A methionine on a loop, with a proline and a glutamate nearby, marks this site on the methylated-DNA--[protein]-cysteine S-methyltransferase of Cytophagaceae. The neighbouring helices offer both nonpolar and acidic side chains.

Target sequence: MFFYHSPIGFLQVGLSDKGLTSLQFVEQGGNDVLADELKGMQEEVVRNLDAYFEKPNWKWTCPVDFSTATSFQKKVWSALLEIPVGEVMSYQQIAELIEQPKAAQAVGNANAQNPVLLLVPCHRVIGSDGSLVGYRGELWRKEWLLKHEGYRGLSQQLNLF

Starting binder, a 63-residue miniprotein: SPFDPGSKAYERLMLSLRLNYRILKIRERYRAIFGDDEDDEDLQELQEILEAIKEAILDEFDQ

This is the structural model for those sequences.
């Protein structure tokens, strides 16, 4: 694993020979511990993170290793990949996308278990009422990411006071 | 079906999800123009047409 210093805190990055296994916010950075054969993939992940934080409409080129995920988790996380930068969907809309319209709560649980933040964009899923609900990286980071991506719905509440 | 990147099964899943996303967006646009009437027969017919198009696209992919 290795660490990346983002504008919104440290990211801990996990890799396998198949791709990203984790991308999660952590309280502190640390020393990189990575097999030599994974250093090419590390460089690719760093390039993608640099590009995303500079210009969020960057198309991710890093593979993700979903090998430990359940079938339902894979459906949900794959559906998240269809949400474009600058857009959001509700938990109910994701449930409809995966053809399980009664599963909105289970979609929320799968989002909370997302091991690869940013690339698998669970931050783009919000409540039907526009509330942020939850985020594994904390709600202030979810808000930051949505603003960074150009989503405009958050600032309407601040403008109404 | 396996969820391996590059497999035909995974490519079919991603195609189906993309088509479902487009159908959802078309419905949202329709409702924004014409309103949220559950008994709207034109919206029901539009949904049926879009689902038939999706089925045809997936059938072509399966060949």
């Amino acid at each position: 694993m290795f660490f990346y210093h983002s504008p919104i805190g440290f990211l801990q990055v996990g890799l396998s020979d198949k791709g990203l296994t984790s991308l999660q916010f952590v309280e502190q950075g640390g020393n990189d511990v990575l097999a030599d054969e994974l250093k090419g993939m590390q460089e690719e992940v760093v390039r993608n993170l640099d590009a995303y934080f500079e210009k969020p409409n960057w198309k991710w080129t890093c593979p993700v290793d979903f090998s430990t995920a359940t079938s339902f988790q894979k459906k949900v996380w794959s559906a998240l990949l269809e949400i474009p930068v600058g857009e959001v969907m509700s938990y109910q809309q994701i449930a409809e996308l995966i053809e399980q319209p009664k599963a909105a709560q289970a979609v929320g649980n799968a989002n909370a278990q997302n091991p690869v933040l940013l690339l698998v964009p669970c931050h783009r899923v919000i409540g039907s009422d526009g509330s942020l609900v939850g985020y594994r990286g904390e709600l202030w980071r979810k808000e930051w990411l949505l603003k960074h991506e150009g989503y405009r719905g958050l600032s309407q509440q601040l403008n109404l006071f | 079906s396996p969820f391996d990147p590059g497999s035909k099964a995974y490519e079919r899943l991603m195609l189906s999800l993309r088509l479902n996303y487009r159908i959802l967006k078309i419905r949202e646009r329709y409702r924004a123009i014409f309103g949220d009437d559950e008994d709207d027969e034109d919206l029901q017919e539009l949904q049926e047409i879009l689902e038939a198009i999706k089925e045809a696209i997936l059938d072509e992919f399966d060949q």

None of these binders has been made or tested; all structures and binding effects are computed. Each variant edits the binder and is compared with the baseline, the best design so far. Edits carry forward only where stated.

## Variant 1

Q: How do glutamate in place of Tyr21 and aspartate in place of Glu28 rate? Tyr21 rests on target Pro84 and Met89 and hydrogen-bonds to Glu87; Glu28 hydrogen-bonds to target Gln93.

A: Very harmful to predicted binding. No reliable pose emerges, perhaps because an acid replaces the ring beside the target's acidic Glu87.

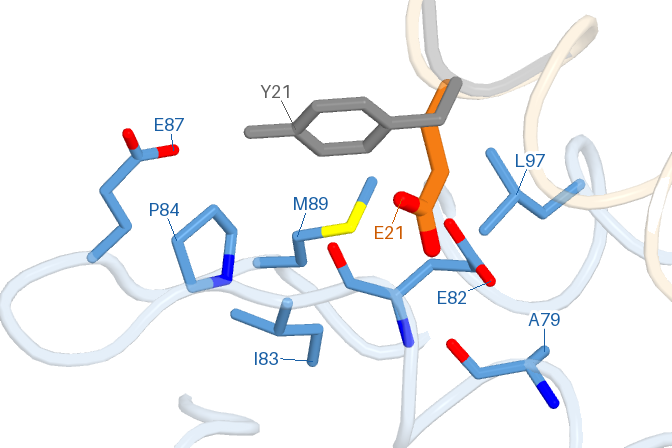
Glutamate in place of Tyr21, overlaid on the baseline pose near Pro84, Glu87 and Met89 (old side chain gray, new orange, target blue). In every panel, a dashed line is a polar contact in that particular model; the text follows the consensus of the predictions, so the two can differ.

## Variant 2

Q: Should valine in place of Leu13 and histidine in place of Lys54 be avoided? Leu13 grazes target Lys75 and Ser78; Lys54 forms a salt bridge with target Glu99.

A: Yes, predicted binding drops sharply, and the pose is uncertain. Histidine, shorter and mostly uncharged, probably cannot keep the bridge.

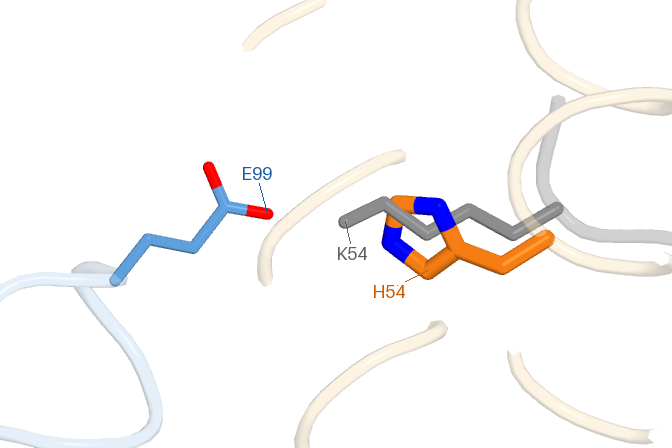
Histidine in place of Lys54, with target Glu99.

## Variant 3

Q: What happens with lysine in place of both Arg18 and Tyr21? Arg18 bridges to target Glu82, while Tyr21 covers the target's Pro84 and Met89.

A: Modelled binding gets much weaker, with no dependable pose. Lysine preserves the charge at 18, so the missing ring is the likelier cause.

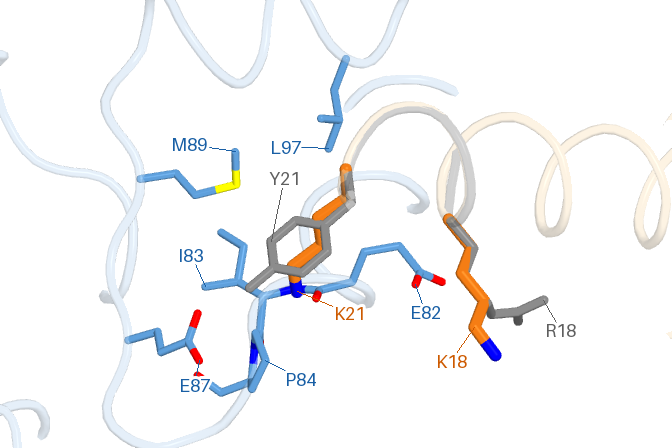
Lysines in place of Arg18 and Tyr21, overlaid near target Glu82, Pro84 and Met89.

## Variant 4

Q: With asparagine in place of Ser16 and tyrosine in place of Arg27, does the binder hold more or less tightly? Ser16 brushes target Glu99; Arg27 pairs with target Glu96.

A: Less tightly, by prediction, and its placement is unclear. Tyrosine cannot supply arginine's positive charge, which may explain the loss.

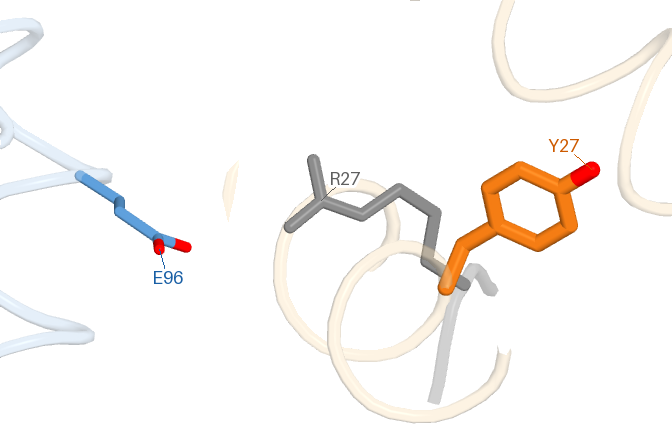
Tyrosine in place of Arg27, overlaid near target Glu96.

## Variant 5

Q: How do alanine in place of Leu24 and aspartate in place of Glu28 rate? The old residues meet target Met89 and Gln93, respectively.

A: Neutral, most likely, in the prediction. Ala24 makes no lasting contact, and Asp28 only skims target Gln93. Apparently the rest of the interface can cover for both losses.

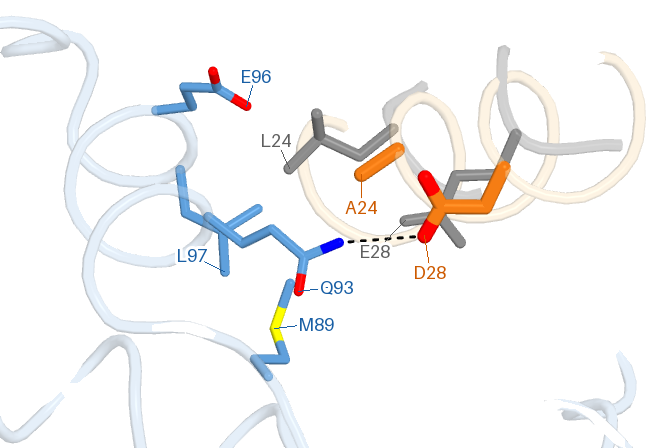
Alanine in place of Leu24 and aspartate in place of Glu28, with target Met89 and Gln93.

## Variant 6

Q: Should tyrosine in place of Leu17 and asparagine in place of Arg18 be avoided? Leu17 lies against target Ser78, Ala79 and Ile98; Arg18 pairs with target Glu82.

A: Not necessarily; predicted binding is about level. Tyr17 keeps those neighbours and adds target Leu97, while Asn18 hydrogen-bonds to Glu82. Extra packing may offset the lost charge.

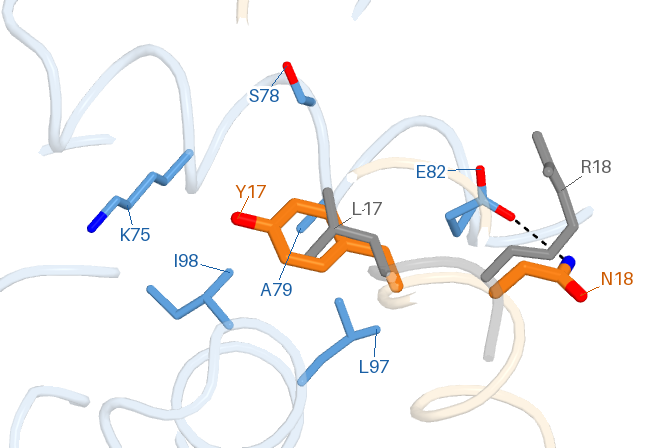
Tyrosine in place of Leu17 and asparagine in place of Arg18, with target Ala79, Glu82 and Leu97.

## Variant 7

Q: What happens with asparagine in place of Leu17 and lysine in place of Tyr21? The old residues cover target Ala79 and Ile98, and Pro84 and Met89, respectively.

A: Computed binding falls steeply, leaving no trustworthy pose. Both edits put polar groups against nonpolar surface, which probably removes much of the reward for burying it.

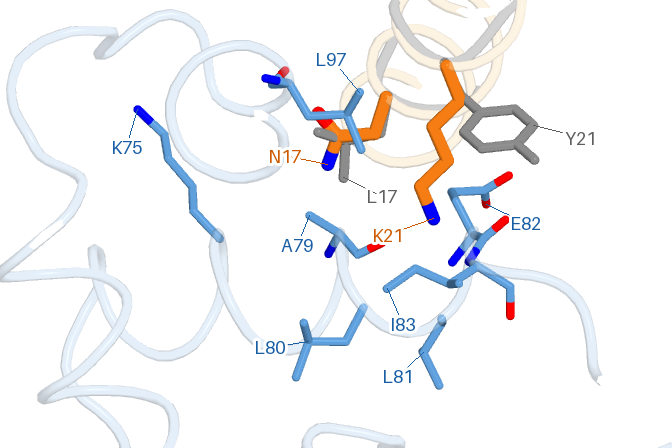
Asparagine in place of Leu17 and lysine in place of Tyr21, overlaid near target Ala79, Glu82 and Leu97.

## Variant 8

Q: Is binding tighter or looser with valine in place of Asn20 and glutamate in place of Leu24? Asn20 hydrogen-bonds to target Glu99 and the Leu97 backbone; Leu24 touches target Met89.

A: Far looser, as modelled, with the pose unresolved. Valine's side chain cannot hydrogen-bond, and glutamate brings charge to a greasy spot; either could be responsible.

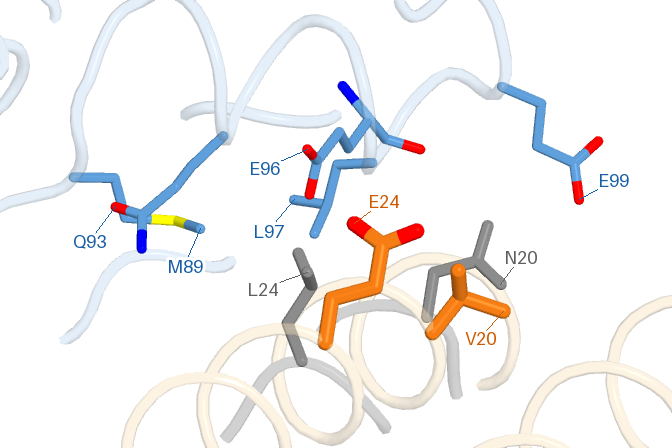
Valine in place of Asn20 and glutamate in place of Leu24, overlaid near target Met89, Leu97 and Glu99.

## Variant 9

Q: How do phenylalanine in place of Met14 and glutamate in place of Leu17 rate? Met14 lightly touches target Ser78 and Glu82; Leu17 sits on target Ser78, Ala79 and Ile98.

A: Very harmful, the prediction suggests, and no clear pose forms. Burying an acid near target Glu82 is plausibly costly.

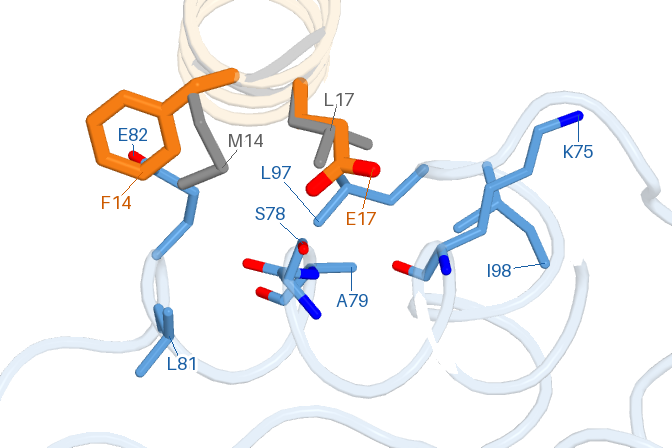
Phenylalanine in place of Met14 and glutamate in place of Leu17, overlaid near target Ser78, Ala79 and Glu82.

## Variant 10

Q: Should glutamine in place of both Phe3 and Leu24 be avoided? Phe3 leans on target Ser71, Lys74 and Lys75, and Leu24 on target Met89.

A: Yes, expected binding drops greatly, and docking is uncertain. Two separate nonpolar contacts turn polar at once, perhaps loosening both regions.

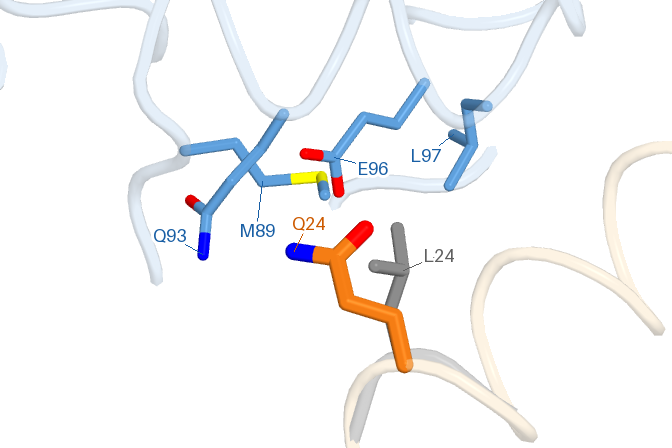
Glutamine in place of Leu24, overlaid near target Met89 and Leu97.

## Variant 11

Q: What happens with isoleucine in place of Met14 and tyrosine in place of Ser16? Met14 grazes target Ser78 and Glu82, and Ser16 grazes target Glu99.

A: Predicted binding weakens greatly, without a settled pose. Such faint original contacts do not explain the loss.

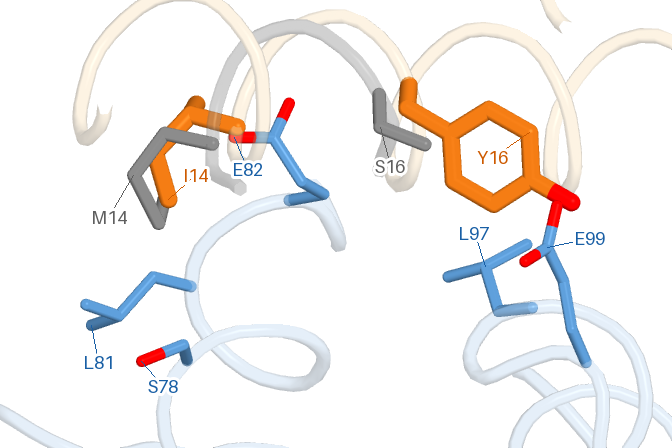
Isoleucine in place of Met14 and tyrosine in place of Ser16, overlaid near target Ser78, Glu82 and Glu99.

## Variant 12

Q: Does asparagine in place of both Arg18 and Lys54 give stronger or weaker binding? They form salt bridges with target Glu82 and Glu99, respectively.

A: Much weaker, by prediction, with no reliable pose. Asn18 is tolerated beside Tyr17 in variant 6, so suspicion falls on losing Lys54, or both charges together.

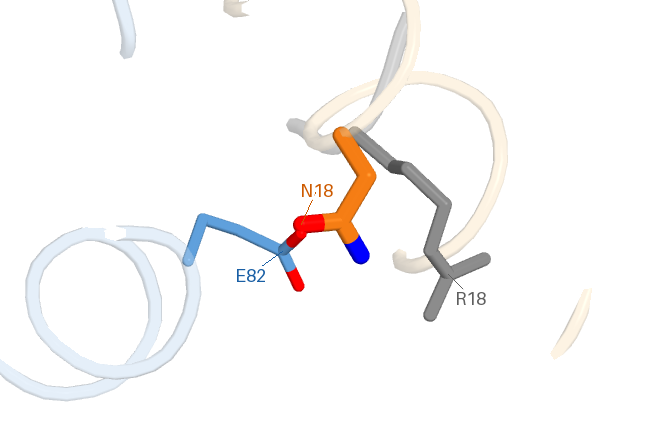
Asparagine in place of Arg18, overlaid near target Glu82.

## Variant 13

Q: How do histidine in place of Arg18 and phenylalanine in place of Leu24 rate? The old residues engage target Glu82 and Met89, respectively.

A: Very harmful to modelled binding, and the pose is in doubt. Histidine probably gives up the salt bridge, while a rigid ring may crowd position 24.

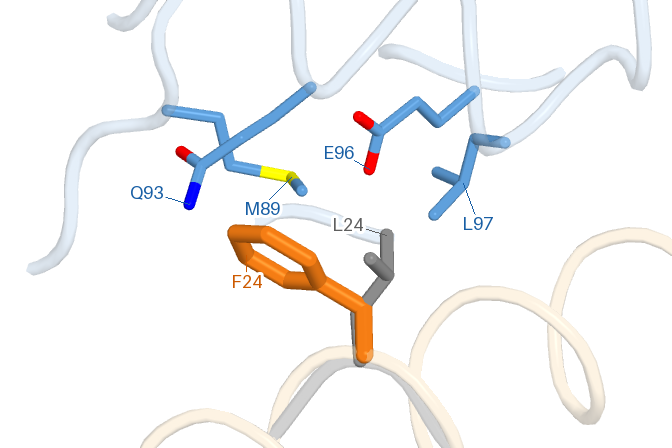
Phenylalanine in place of Leu24, overlaid near target Met89, Gln93 and Leu97.

## Variant 14

Q: Should methionine in place of Ser16 and aspartate in place of Glu28 be avoided? Ser16 hardly reaches target Glu99; Glu28 hydrogen-bonds to target Gln93.

A: No, predicted binding rises greatly, and both edits enter the baseline. Met16 packs against target Glu99, and Asp28 keeps the Gln93 bond. Binder Leu17 gains target Leu97, while binder Phe3 leaves target Lys75. Methionine's flexible reach may help, though this variant cannot separate the edits.

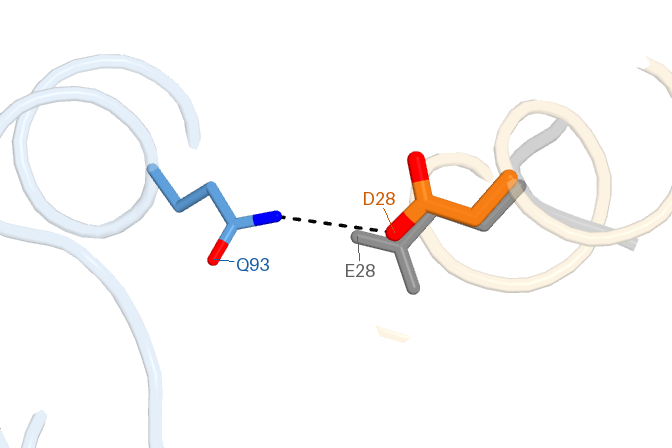
Aspartate in place of Glu28, with target Gln93.

## Variant 15

Q: What happens with tryptophan in place of Phe3 and threonine in place of Arg27? Phe3 now nestles against target Phe66, Lys74, Trp77 and Ser78; Arg27 bridges to target Glu96.

A: Computed binding gets far weaker, with no convincing pose. The bigger ring may not fit, and threonine cannot form the salt bridge.

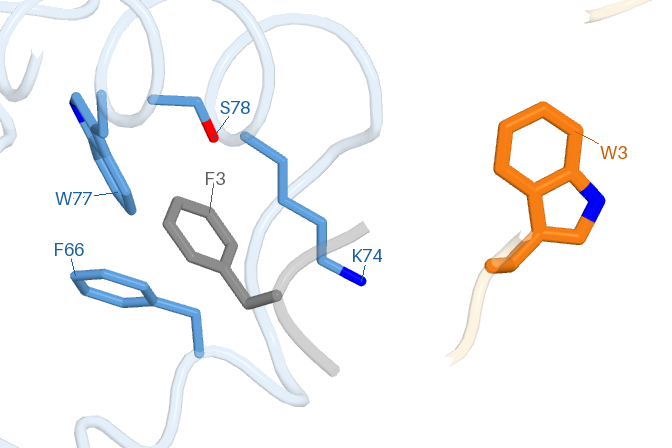
Tryptophan in place of Phe3, overlaid near target Phe66, Lys74 and Trp77.

## Variant 16

Q: Is the hold tighter or looser with arginine in place of Leu17 and threonine in place of Asp28? Leu17 contacts target Ser78, Ala79, Leu97 and Ile98; Asp28 hydrogen-bonds to target Gln93.

A: Much looser, as predicted, and the placement is unreliable. As with asparagine and glutamate, a strongly polar group at 17 seems ill suited to this patch.

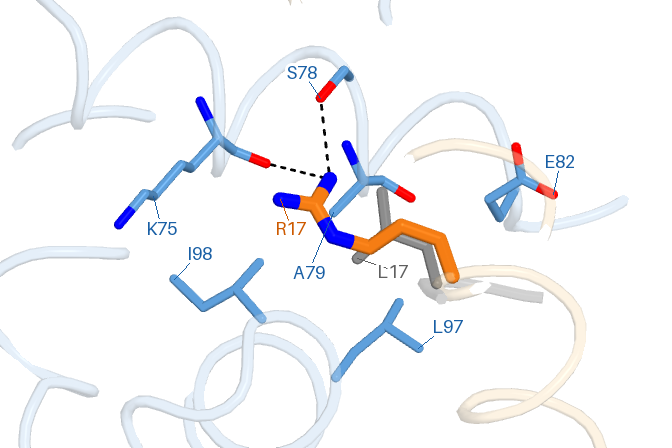
Arginine in place of Leu17, with target Ala79, Leu97 and Ile98.

## Variant 17

Q: How does isoleucine in place of both Leu17 and Leu24 rate? Leu17 meets target Ser78, Ala79, Leu97 and Ile98; Leu24 now meets target Met89, Gln93 and Leu97.

A: Beneficial to predicted binding, and both edits join the baseline. Ile17 trades target Ile98 for Glu82, while Ile24 keeps the same partners. Binder Met14 settles onto target Ser78, and binder Met16 onto target Ile98. Different branching may improve the fit while keeping both positions nonpolar.

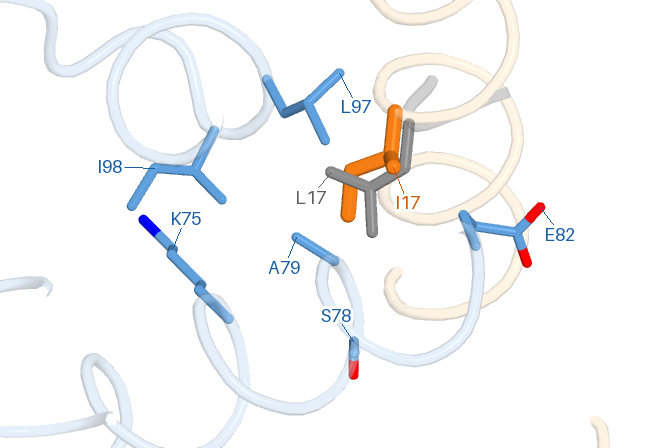
Isoleucine in place of Leu17, with target Ser78, Ala79, Glu82 and Leu97.

## Variant 18

Q: Should arginine in place of Lys8 and proline in place of Glu41 be avoided? Neither old residue makes lasting contact with the target.

A: Yes, modelled binding drops steeply, and no firm pose remains. Contacts offer no explanation, but proline may disrupt the binder's second helix.

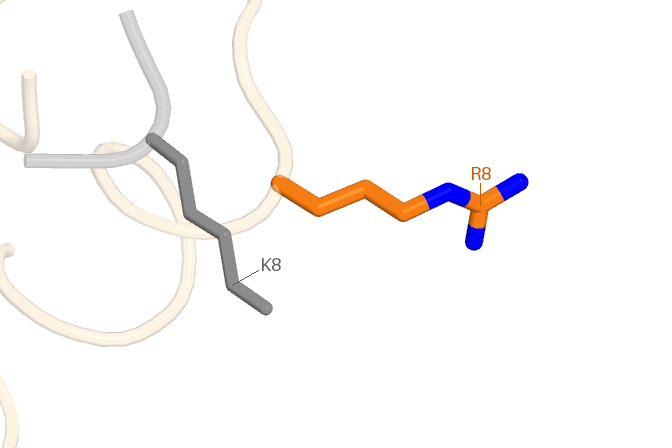
Arginine in place of Lys8, overlaid on the baseline pose, with no target residue close enough to draw.

## What this target wants

The best design is variant 17, carrying Met16, Ile17, Ile24 and Asp28. Its interface is confidently modelled, and its predicted binding far exceeds the starting binder's.

Final sequence: SPFDPGSKAYERLMLMIRLNYRIIKIRDRYRAIFGDDEDDEDLQELQEILEAIKEAILDEFDQ

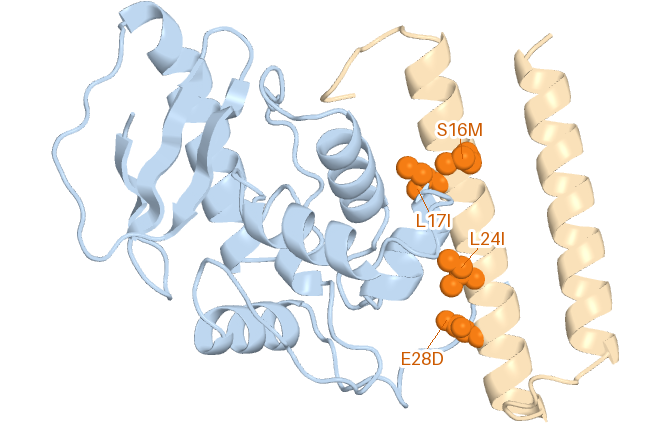
The final complex, with the target pale blue, the binder pale orange and the changed side chains as orange spheres.

The predictions favor a nonpolar stripe on the binder's first helix: isoleucine at 17 against target Ala79 and Leu97, tyrosine at 21 over target Pro84 and Met89, and isoleucine at 24 on target Met89 and Leu97. Binder Met16 extends it to target Ile98 and Glu99, and binder Phe3 rests beside target Phe66 and Trp77.

Around that stripe, they favor binder Lys25, Arg27 and Lys54 opposite target Glu87, Glu96 and Glu99, and binder Arg18 against target Glu82. Binder Asn20 hydrogen-bonds to target Glu99 and the Leu97 backbone, and binder Asp28 to target Gln93.

Since every variant pairs two edits, single-position lessons are inferences. Still, the predictions argue against charged or amide side chains at binder positions 17 and 24, charge at 21, larger rings at 3 and 24, losing the positive charge at 27 or 54, and proline in the second helix.